# Side-chain swaps in a nanobody against a Bacteroidia Rieske protein

The target was a Rieske (2Fe-2S) protein from Bacteroidia.

Target sequence: MKKIAICTTEECQSLGKKEVTIEGQPILIIYSDGKYYAIDSLCPHAKTRLISGRIEDETLTCANHGICFDLSDGAIRLDKIDEDLLEQLDVDNLPFGSLKIYPLTIENGMIMIEI

Starting nanobody, numbered sequentially along the chain: QVQLQESGGGLVQAGGSLRLSCAVSGSTSNISIVGWYRQAPGKQREFVASIRSNGSTSYRDSVKGRFTISRDNAKNTVYLQMNSLKPEDTAVYYCNAQPKNTYPSPGPNLYWGQGTQVTVSS

Backbone model:
Amino acid sequence: MKKIAICTTEECQSLGKKEVTIEGQPILIIYSDGKYYAIDSLCPHAKTRLISGRIEDETLTCANHGICFDLSDGAIRLDKIDEDLLEQLDVDNLPFGSLKIYPLTIENGMIMIEI
Amino acid sequence: QVQLQESGGGLVQAGGSLRLSCAVSGSTSNISIVGWYRQAPGKQREFVASIRSNGSTSYRDSVKGRFTISRDNAKNTVYLQMNSLKPEDTAVYYCNAQPKNTYPSPGPNLYWGQGTQVTVSS
């Protein structure tokens, strides 16, 4: 496991979301409501870029199909998915998993992630 | 490697109460959210209530103030206290567990129990 410097906290706050690629891995850094998150940039469902997603109440909803994930631990938030979409999913056998979360720390005003 | 077993369902008159239990066994440290869903015949499965590992709770609007979700960590059991029951609460109630992904691990995307029937007569 290695620790990578990404950007300053000021830059991340200014952008809200910043996509970076580290060793071929696309990673999304998010600032929301005083917290920072590092996640896989691609939605587990359809590989849509999550930078276009909507953030609400520590969740991220993918813009393509409306799949919702918990930003703290990557869990699928079935309770936040619209009922119309939930009807279309085979909830007994979902074809996708939870969202990958990267450990993130702040060191001297710099956002650091562990890969 | 996580198993869920519901209990506590039954027949009750409108206005009555039931308490559902979901016993969670196996590798429970990998679980982020435990919740209750329900499904009436011919209808989609719908969210009822959930509790996160940090203790925060969420409820479907139609059950707020009537239902309470809680957890006993010593027993690895999640409860749904259902008060002021209405005929429209009649359904099979399923316990659900949603795993974390803070470290890559192979495993099921979701865990479901077998369900317990709740019938509310008018």
């Amino acid at each position: 496991m290695k620790k990578i410097a990404i950007c300053t906290t000021e830059e991340c706050q200014s952008l809200g979301k910043k996509e970076v690629t580290i060793e071929g891995q696309p990673i999304l850094i998010i600032y929301s409501d005083g917290k920072y998150y590092a996640i896989d940039s691609l939605c587990p469902h359809a590989k849509t870029r999550l930078i276009s997603g909507r953030i609400e109440d520590e969740t991220l909803t993918c813009a393509n199909h409306g799949i919702c994930f918990d930003l703290s631990d990557g869990a699928i938030r079935l309770d936040k998915i619209d009922e119309d979409l939930l009807e279309q999913l085979d909830v007994d056998n979902l074809p996708f998993g939870s969202l990958k979360i990267y450990p993130l720390t702040i060191e001297n005003g710099m956002i650091m992630i562990e890969i | 490697q996580v198993q869920l077993q519901e209990s506590g369902g039954g027949l009750v008159q409108a206005g009555g109460s039931l308490r559902l239990s979901c016993a969670v066994s196996g590798s429970t440290s990998n679980i982020s959210i435990v919740g209750w869903y329900r499904q009436a015949p011919g209808k989609q499965r719908e969210f009822v209530a959930s509790i996160r590992s940090n203790g925060s709770t969420s409820y479907r609007d139609s059950v707020k103030g009537r239902f309470t979700i809680s957890r006993d960590n010593a027993k690895n059991t999640v409860y749904l206290q259902m008060n002021s029951l209405k005929p429209e609460d009649t359904a099979v109630y399923y316990c659900n567990a949603q795993p974390k992904n803070t470290y890559p691990s192979p495993g099921p995307n979701l865990y479901w129990g077998q369900g317990t029937q709740v019938t509310v007569s008018s």

All structures and outcomes here were computed, and none was measured in an experiment.

## CDR3 and CDR1

The first mutant combined Q98N, K100R and N101I in CDR3 and was predicted to bind far more weakly than the starting design. Originally, binder Q98 grazed target residues I76 to L78, and binder K100 rested against target D73. Binder N101 hydrogen-bonded to target S98 and paired its backbone with target D73 and I101. The mutant had no reliable pose, and the loss could not be assigned to one swap.

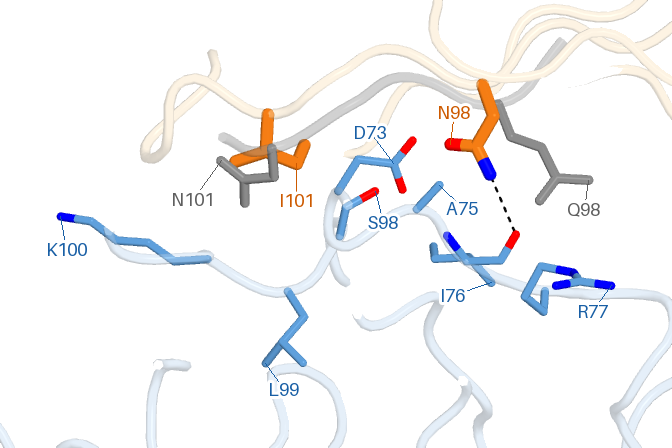
N101I and Q98N near target D73, I76 and S98, with old side chains in gray, new ones in orange and target residues in blue. Throughout, dashed lines are the polar contacts of just the one model drawn; the text follows the consensus of the predictions, so the two can differ.

Q98K with T102E came out behind in the prediction. Binder T102 had lain against target D73, so a glutamate there may have met charge repulsion, while the lysine at 98 may have been repelled by target R77. No dependable pose was available to check either idea.

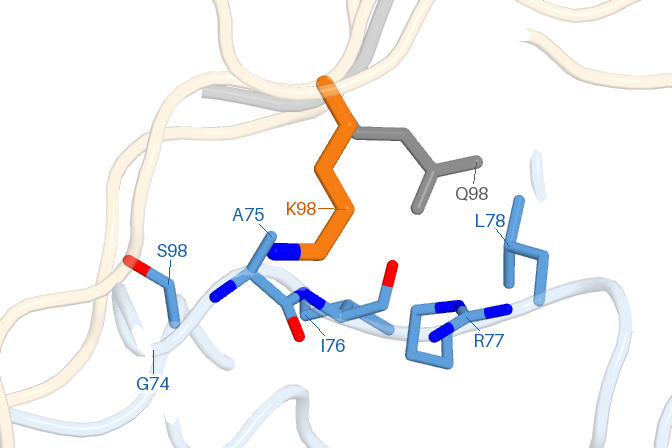
Q98K overlaid on the earlier pose, beside target I76, R77 and L78.

I33E, in CDR1, was predicted to bind more weakly. The isoleucine had packed against target A75, and the mutant's placement was uncertain. A carboxylate probably made a poor partner for that small nonpolar side chain.

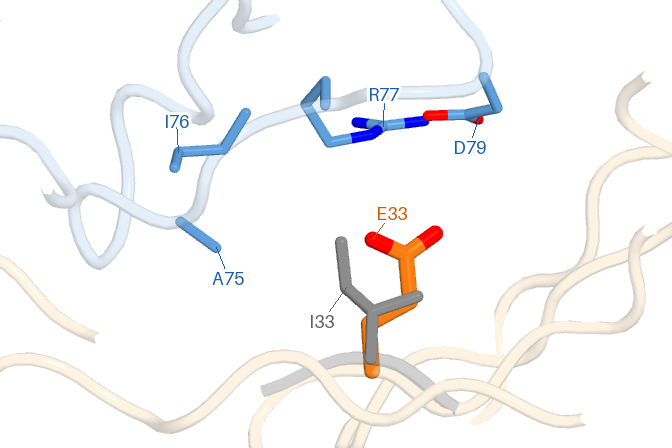
I33E overlaid on the earlier pose, near target A75, R77 and D79.

A mutant carrying I33L, T102N and L110V came out about level in the prediction. Binder L33 kept the contact with target A75, N102 lay against target G97 instead of D73, and V110 touched target L94 but no longer L78. The pose shifted, adding a backbone hydrogen bond from binder P99 to target S98 and losing, among other contacts, the bond from binder S32 to target D73. The starting design remained the incumbent.

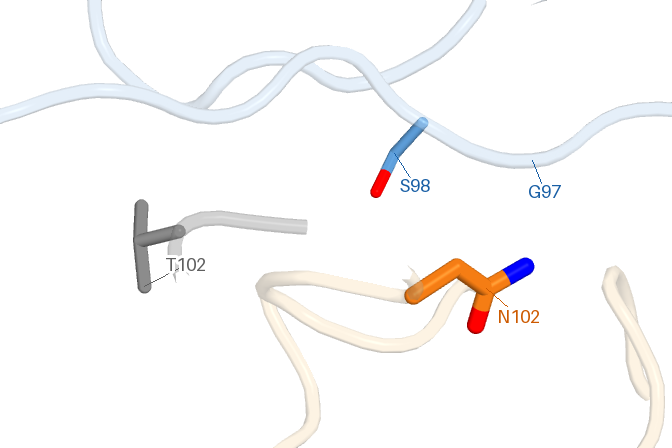
T102N near target G97 and S98, with the old binder superimposed on the new pose.

Q98G alone was predicted to bind much more weakly, and it yielded no trustworthy pose. The glutamine's light contact with target I76, R77 and L78 hardly explained so large a loss. It may have supported the shape of CDR3, which a flexible glycine could not do.

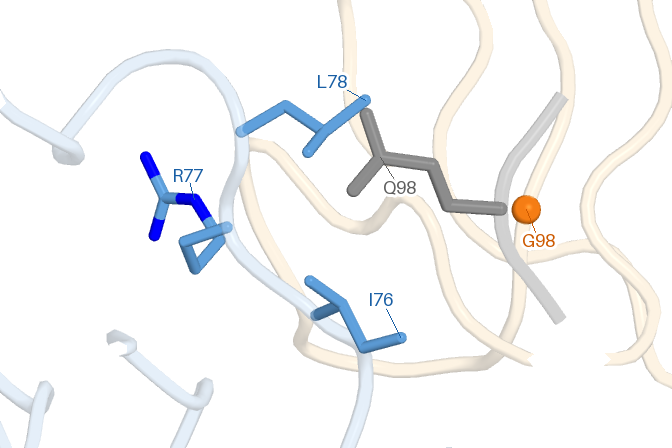
Q98G overlaid on the earlier pose, facing target I76, R77 and L78.

The pair Q98E and P104D fell far behind in the prediction, without a settled pose. Binder Q98 had touched the target only lightly and P104 had no persistent contact, so lost contacts offered little explanation. Added negative charge or an altered loop shape could have been responsible.

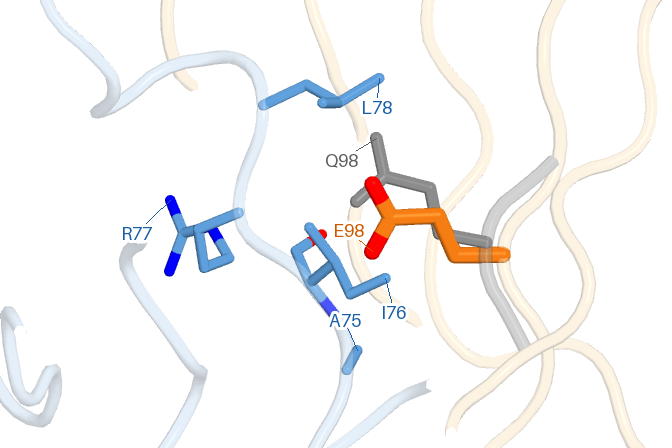
Q98E overlaid on the earlier pose, alongside target residues A75 to L78.

Combining Q98N, N101L and L110S gave a mutant predicted to bind far more weakly. It removed the amide at binder position 101, near target S98, and the leucine that had packed against target L78 and L94. The complex could not be placed reliably. Every mutant that replaced binder Q98 had fared poorly, although only the glycine was tested alone.

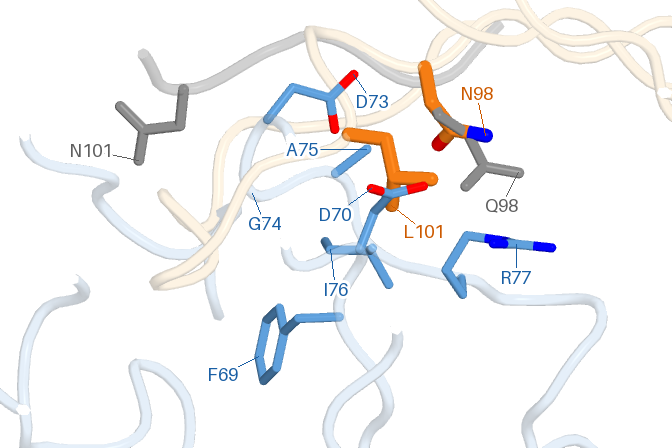
N101L and Q98N overlaid on the earlier pose, near target F69, D73 and I76.

## CDR2 and the base of CDR3

R52V, in CDR2, came out far behind in the prediction and had no convincing pose. The arginine had formed salt bridges with target E58 and D70 and a hydrogen bond with target S72, despite lying near the positive R77. A short, branched valine could make none of those bonds and perhaps lacked the reach for any substitute contact.

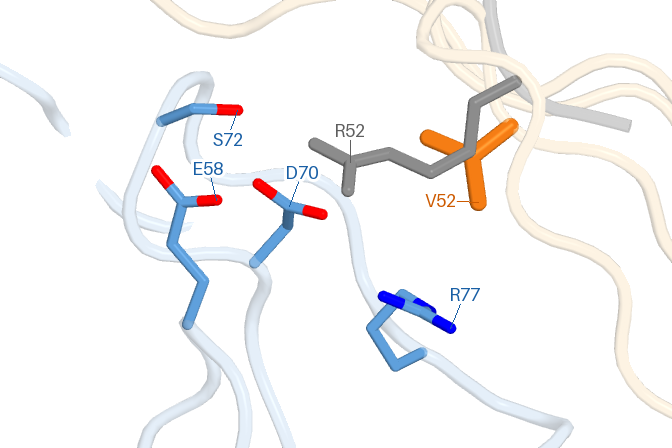
R52V with target E58, D70, S72 and R77.

L110N was predicted to bind far more tightly and became the incumbent. The leucine had packed against target L78 and L94. The asparagine gave up L78, kept L94 and hydrogen-bonded to the backbone of target V91. Elsewhere, binder S50 gained contact with target D79, and binder S58 bonded to target K80. The gain plausibly arose because an amide can satisfy an exposed backbone group in a target loop, which a hydrocarbon side chain cannot.

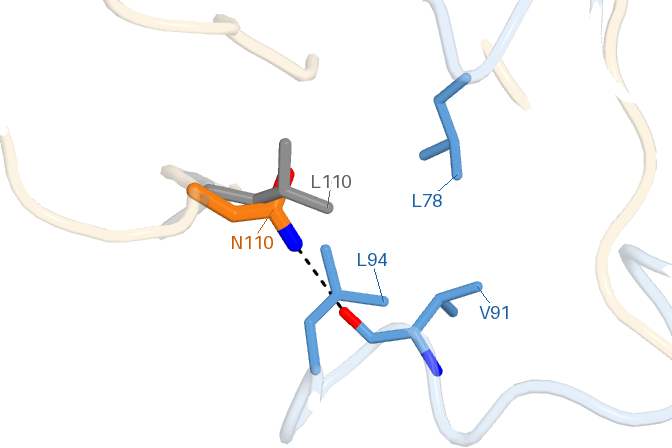
L110N with target L78, V91 and L94.

On this new background, R52N with Y103L was predicted to bind much more weakly. Binder N52 made a hydrogen bond to target S72 but lost the salt bridges and the packing against R77. Binder Y103 had packed against target M1, K100 and P103 and paired its backbone with target I101, whereas L103 held no lasting contact. Both positions lost interactions, so either swap could have driven the decline.

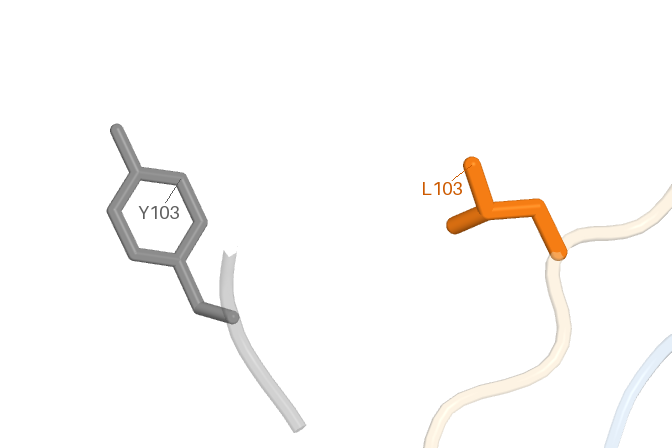
Y103L, with the old binder superimposed on the new pose and no target residue close enough to draw.

## The middle of CDR3

N101I by itself landed far behind the incumbent in the prediction, with no reliable pose. The asparagine had hydrogen-bonded to both the side chain and the backbone of target S98, packed against target S98 and L99, and made a backbone bond to target D73. Isoleucine has no polar side-chain atoms, so it probably left those S98 groups without a partner.

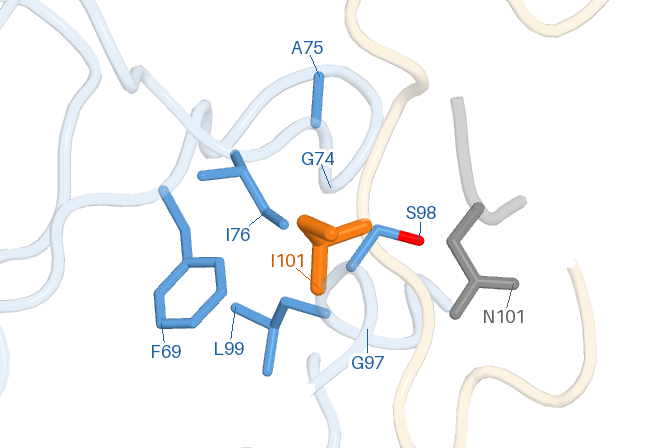
N101I overlaid on the earlier pose, among target F69, I76, S98 and L99.

N101L was likewise predicted to bind far more weakly, and its pose was just as uncertain. Leucine resembles asparagine in shape and branches at the same carbon. The similar result for both hydrophobic swaps therefore suggested that the amide's hydrogen bonds to target S98 mattered more than filling the space.

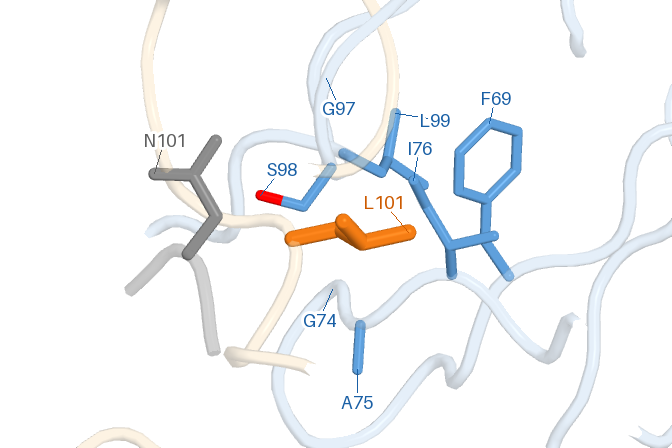
N101L overlaid on the earlier pose, near target G97, S98 and L99.

## CDR2 and the surrounding loops

R52L with T102V came out ahead in the prediction and replaced the incumbent. Binder L52 lost the salt bridges to target E58 and D70 but kept packing against target R77, now without like-charge repulsion. Binder V102 retained target D73 and added P103, a reasonable partner for a nonpolar side chain, while binder P104 gained contact with target M1. Neither swap was isolated, but the salt bridges were evidently dispensable here. Leucine may have reached R77 more readily than the valine or asparagine tried earlier.

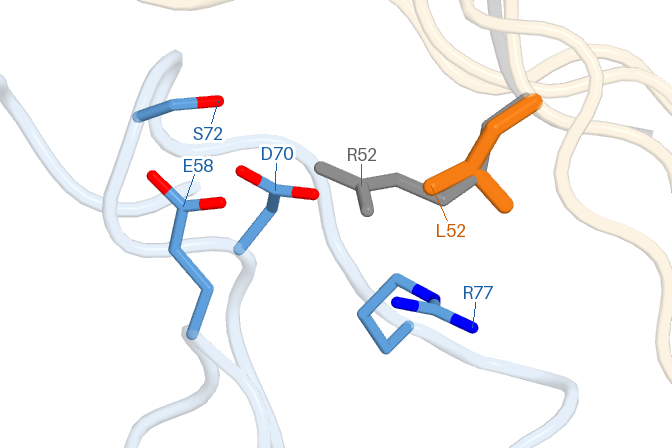
R52L with target E58, D70, S72 and R77.

P104L with N109Q was predicted to bind far more weakly than this incumbent. Binder P104 had packed against target M1, and binder N109 had hydrogen-bonded to the backbone of target F96. Removing the rigid proline or lengthening the amide side chain may have disturbed these contacts, but the mutant gave no dependable pose.

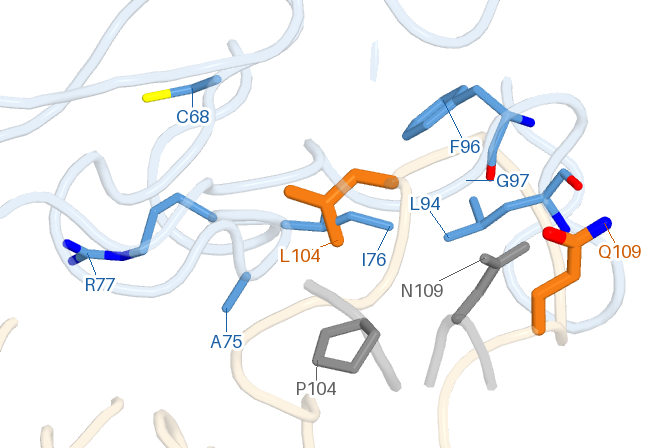
N109Q and P104L overlaid on the earlier pose, with target L94, F96 and G97 among the residues drawn.

T28I in CDR1, paired with P106G in CDR3, trailed by a wide margin in the prediction. Neither original residue had touched the target consistently, and the mutant could not be placed with confidence. The contacts did not explain this result.

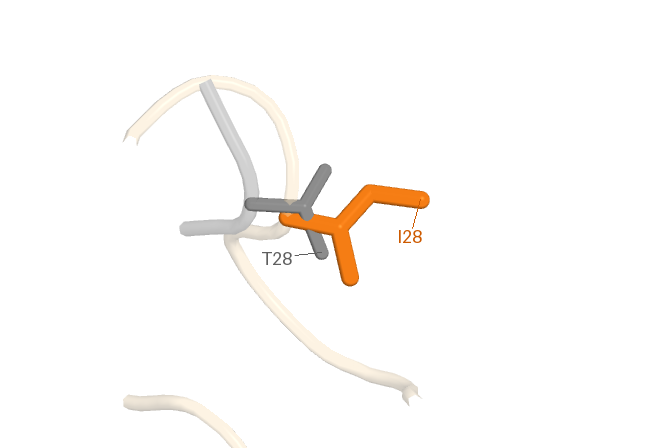
T28I, with no target residue near enough to be drawn.

The mutant bearing I33L, S58D and N96I was predicted to bind much more weakly and also lacked a credible pose. In the incumbent, binder I33 packed against target R77, S58 bonded to target K80, and N96 brushed target L78. An aspartate might have suited K80, yet the combination fared badly. I33L had appeared earlier in a level mutant, which cast some suspicion on the other two swaps, although the background had changed.

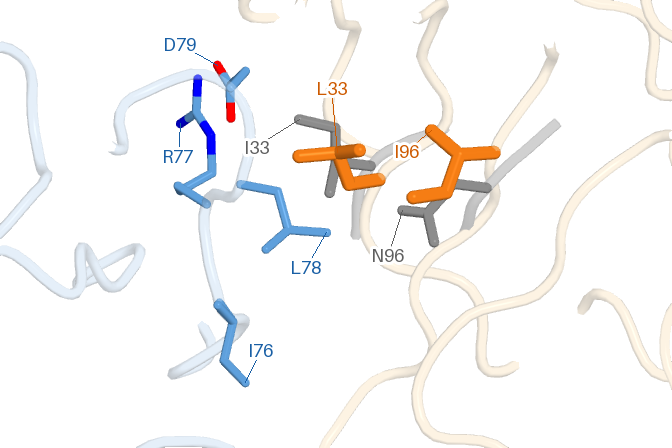
I33L and N96I near target I76, R77, L78 and D79.

L52R, P99T and P106G together were predicted to bind more tightly, and this mutant became the incumbent. The restored arginine traded packing against target R77 for a salt bridge with target D70, again with R77's positive charge nearby. Binder T99 grazed target S98 as well as A75, which the proline had also brushed, and G106 stayed out of steady contact. Binder N109 gained packing against target S98 as binder N101 lost it. Removing two prolines may have let CDR3 settle differently, but no single swap could be credited.

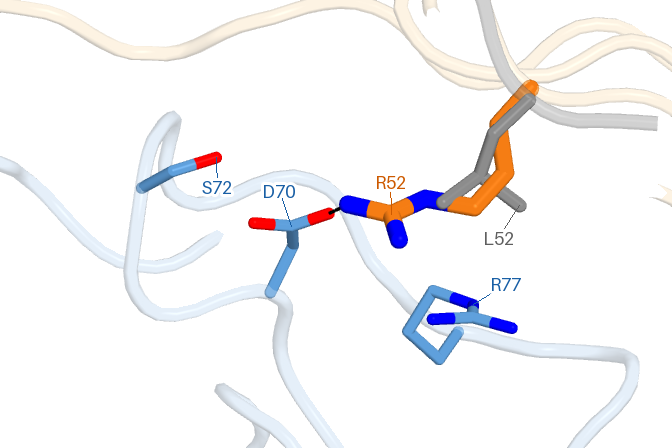
L52R with target D70, S72 and R77.

## The whole interface

The best design overall carried P99T, T102V, P106G and L110N, with R52 restored. It was predicted to bind far more tightly than the starting nanobody, and its interface was modelled with confidence.

Final sequence: QVQLQESGGGLVQAGGSLRLSCAVSGSTSNISIVGWYRQAPGKQREFVASIRSNGSTSYRDSVKGRFTISRDNAKNTVYLQMNSLKPEDTAVYYCNAQTKNVYPSGGPNNYWGQGTQVTVSS

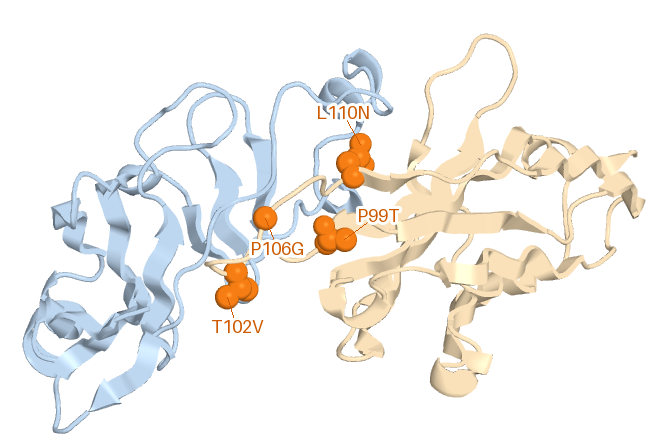
The final complex, with the target in pale blue, the binder in pale orange and side chains that differ from the start as orange spheres.

## What the target wants from a binder

The predictions favored small amides facing the target's loops. The clearest cases were binder N110, bonded to the backbone of target V91, and binder N101, bonded to target S98. Binder N109 also bonded to target S98, and Q98 lay against target I76.

Nonpolar contacts surrounded these bonds. The favored design placed binder I33 against target R77, V102 against target D73 and P103, and aromatic Y103 against target M1, K100, Y102 and I115, though the evidence for V102 and Y103 came from combined swaps. Binder position 52 accepted either arginine, reaching target D70, or leucine, lying against target R77, with arginine in the best design.

The framework supplied further contacts that no swap tested. Binder Y37, F47 and W112 covered target L78, D79 and V91, while binder R45 and R60 formed salt bridges with target D92 and E83.

The predictions argued most directly against isoleucine or leucine at binder position 101, glycine at 98, valine at 52 and glutamate at 33. More tentatively, they favored leaving Q98, Y103, P104 and N109 unchanged and avoiding new acidic residues, since every mutant that added one came out behind.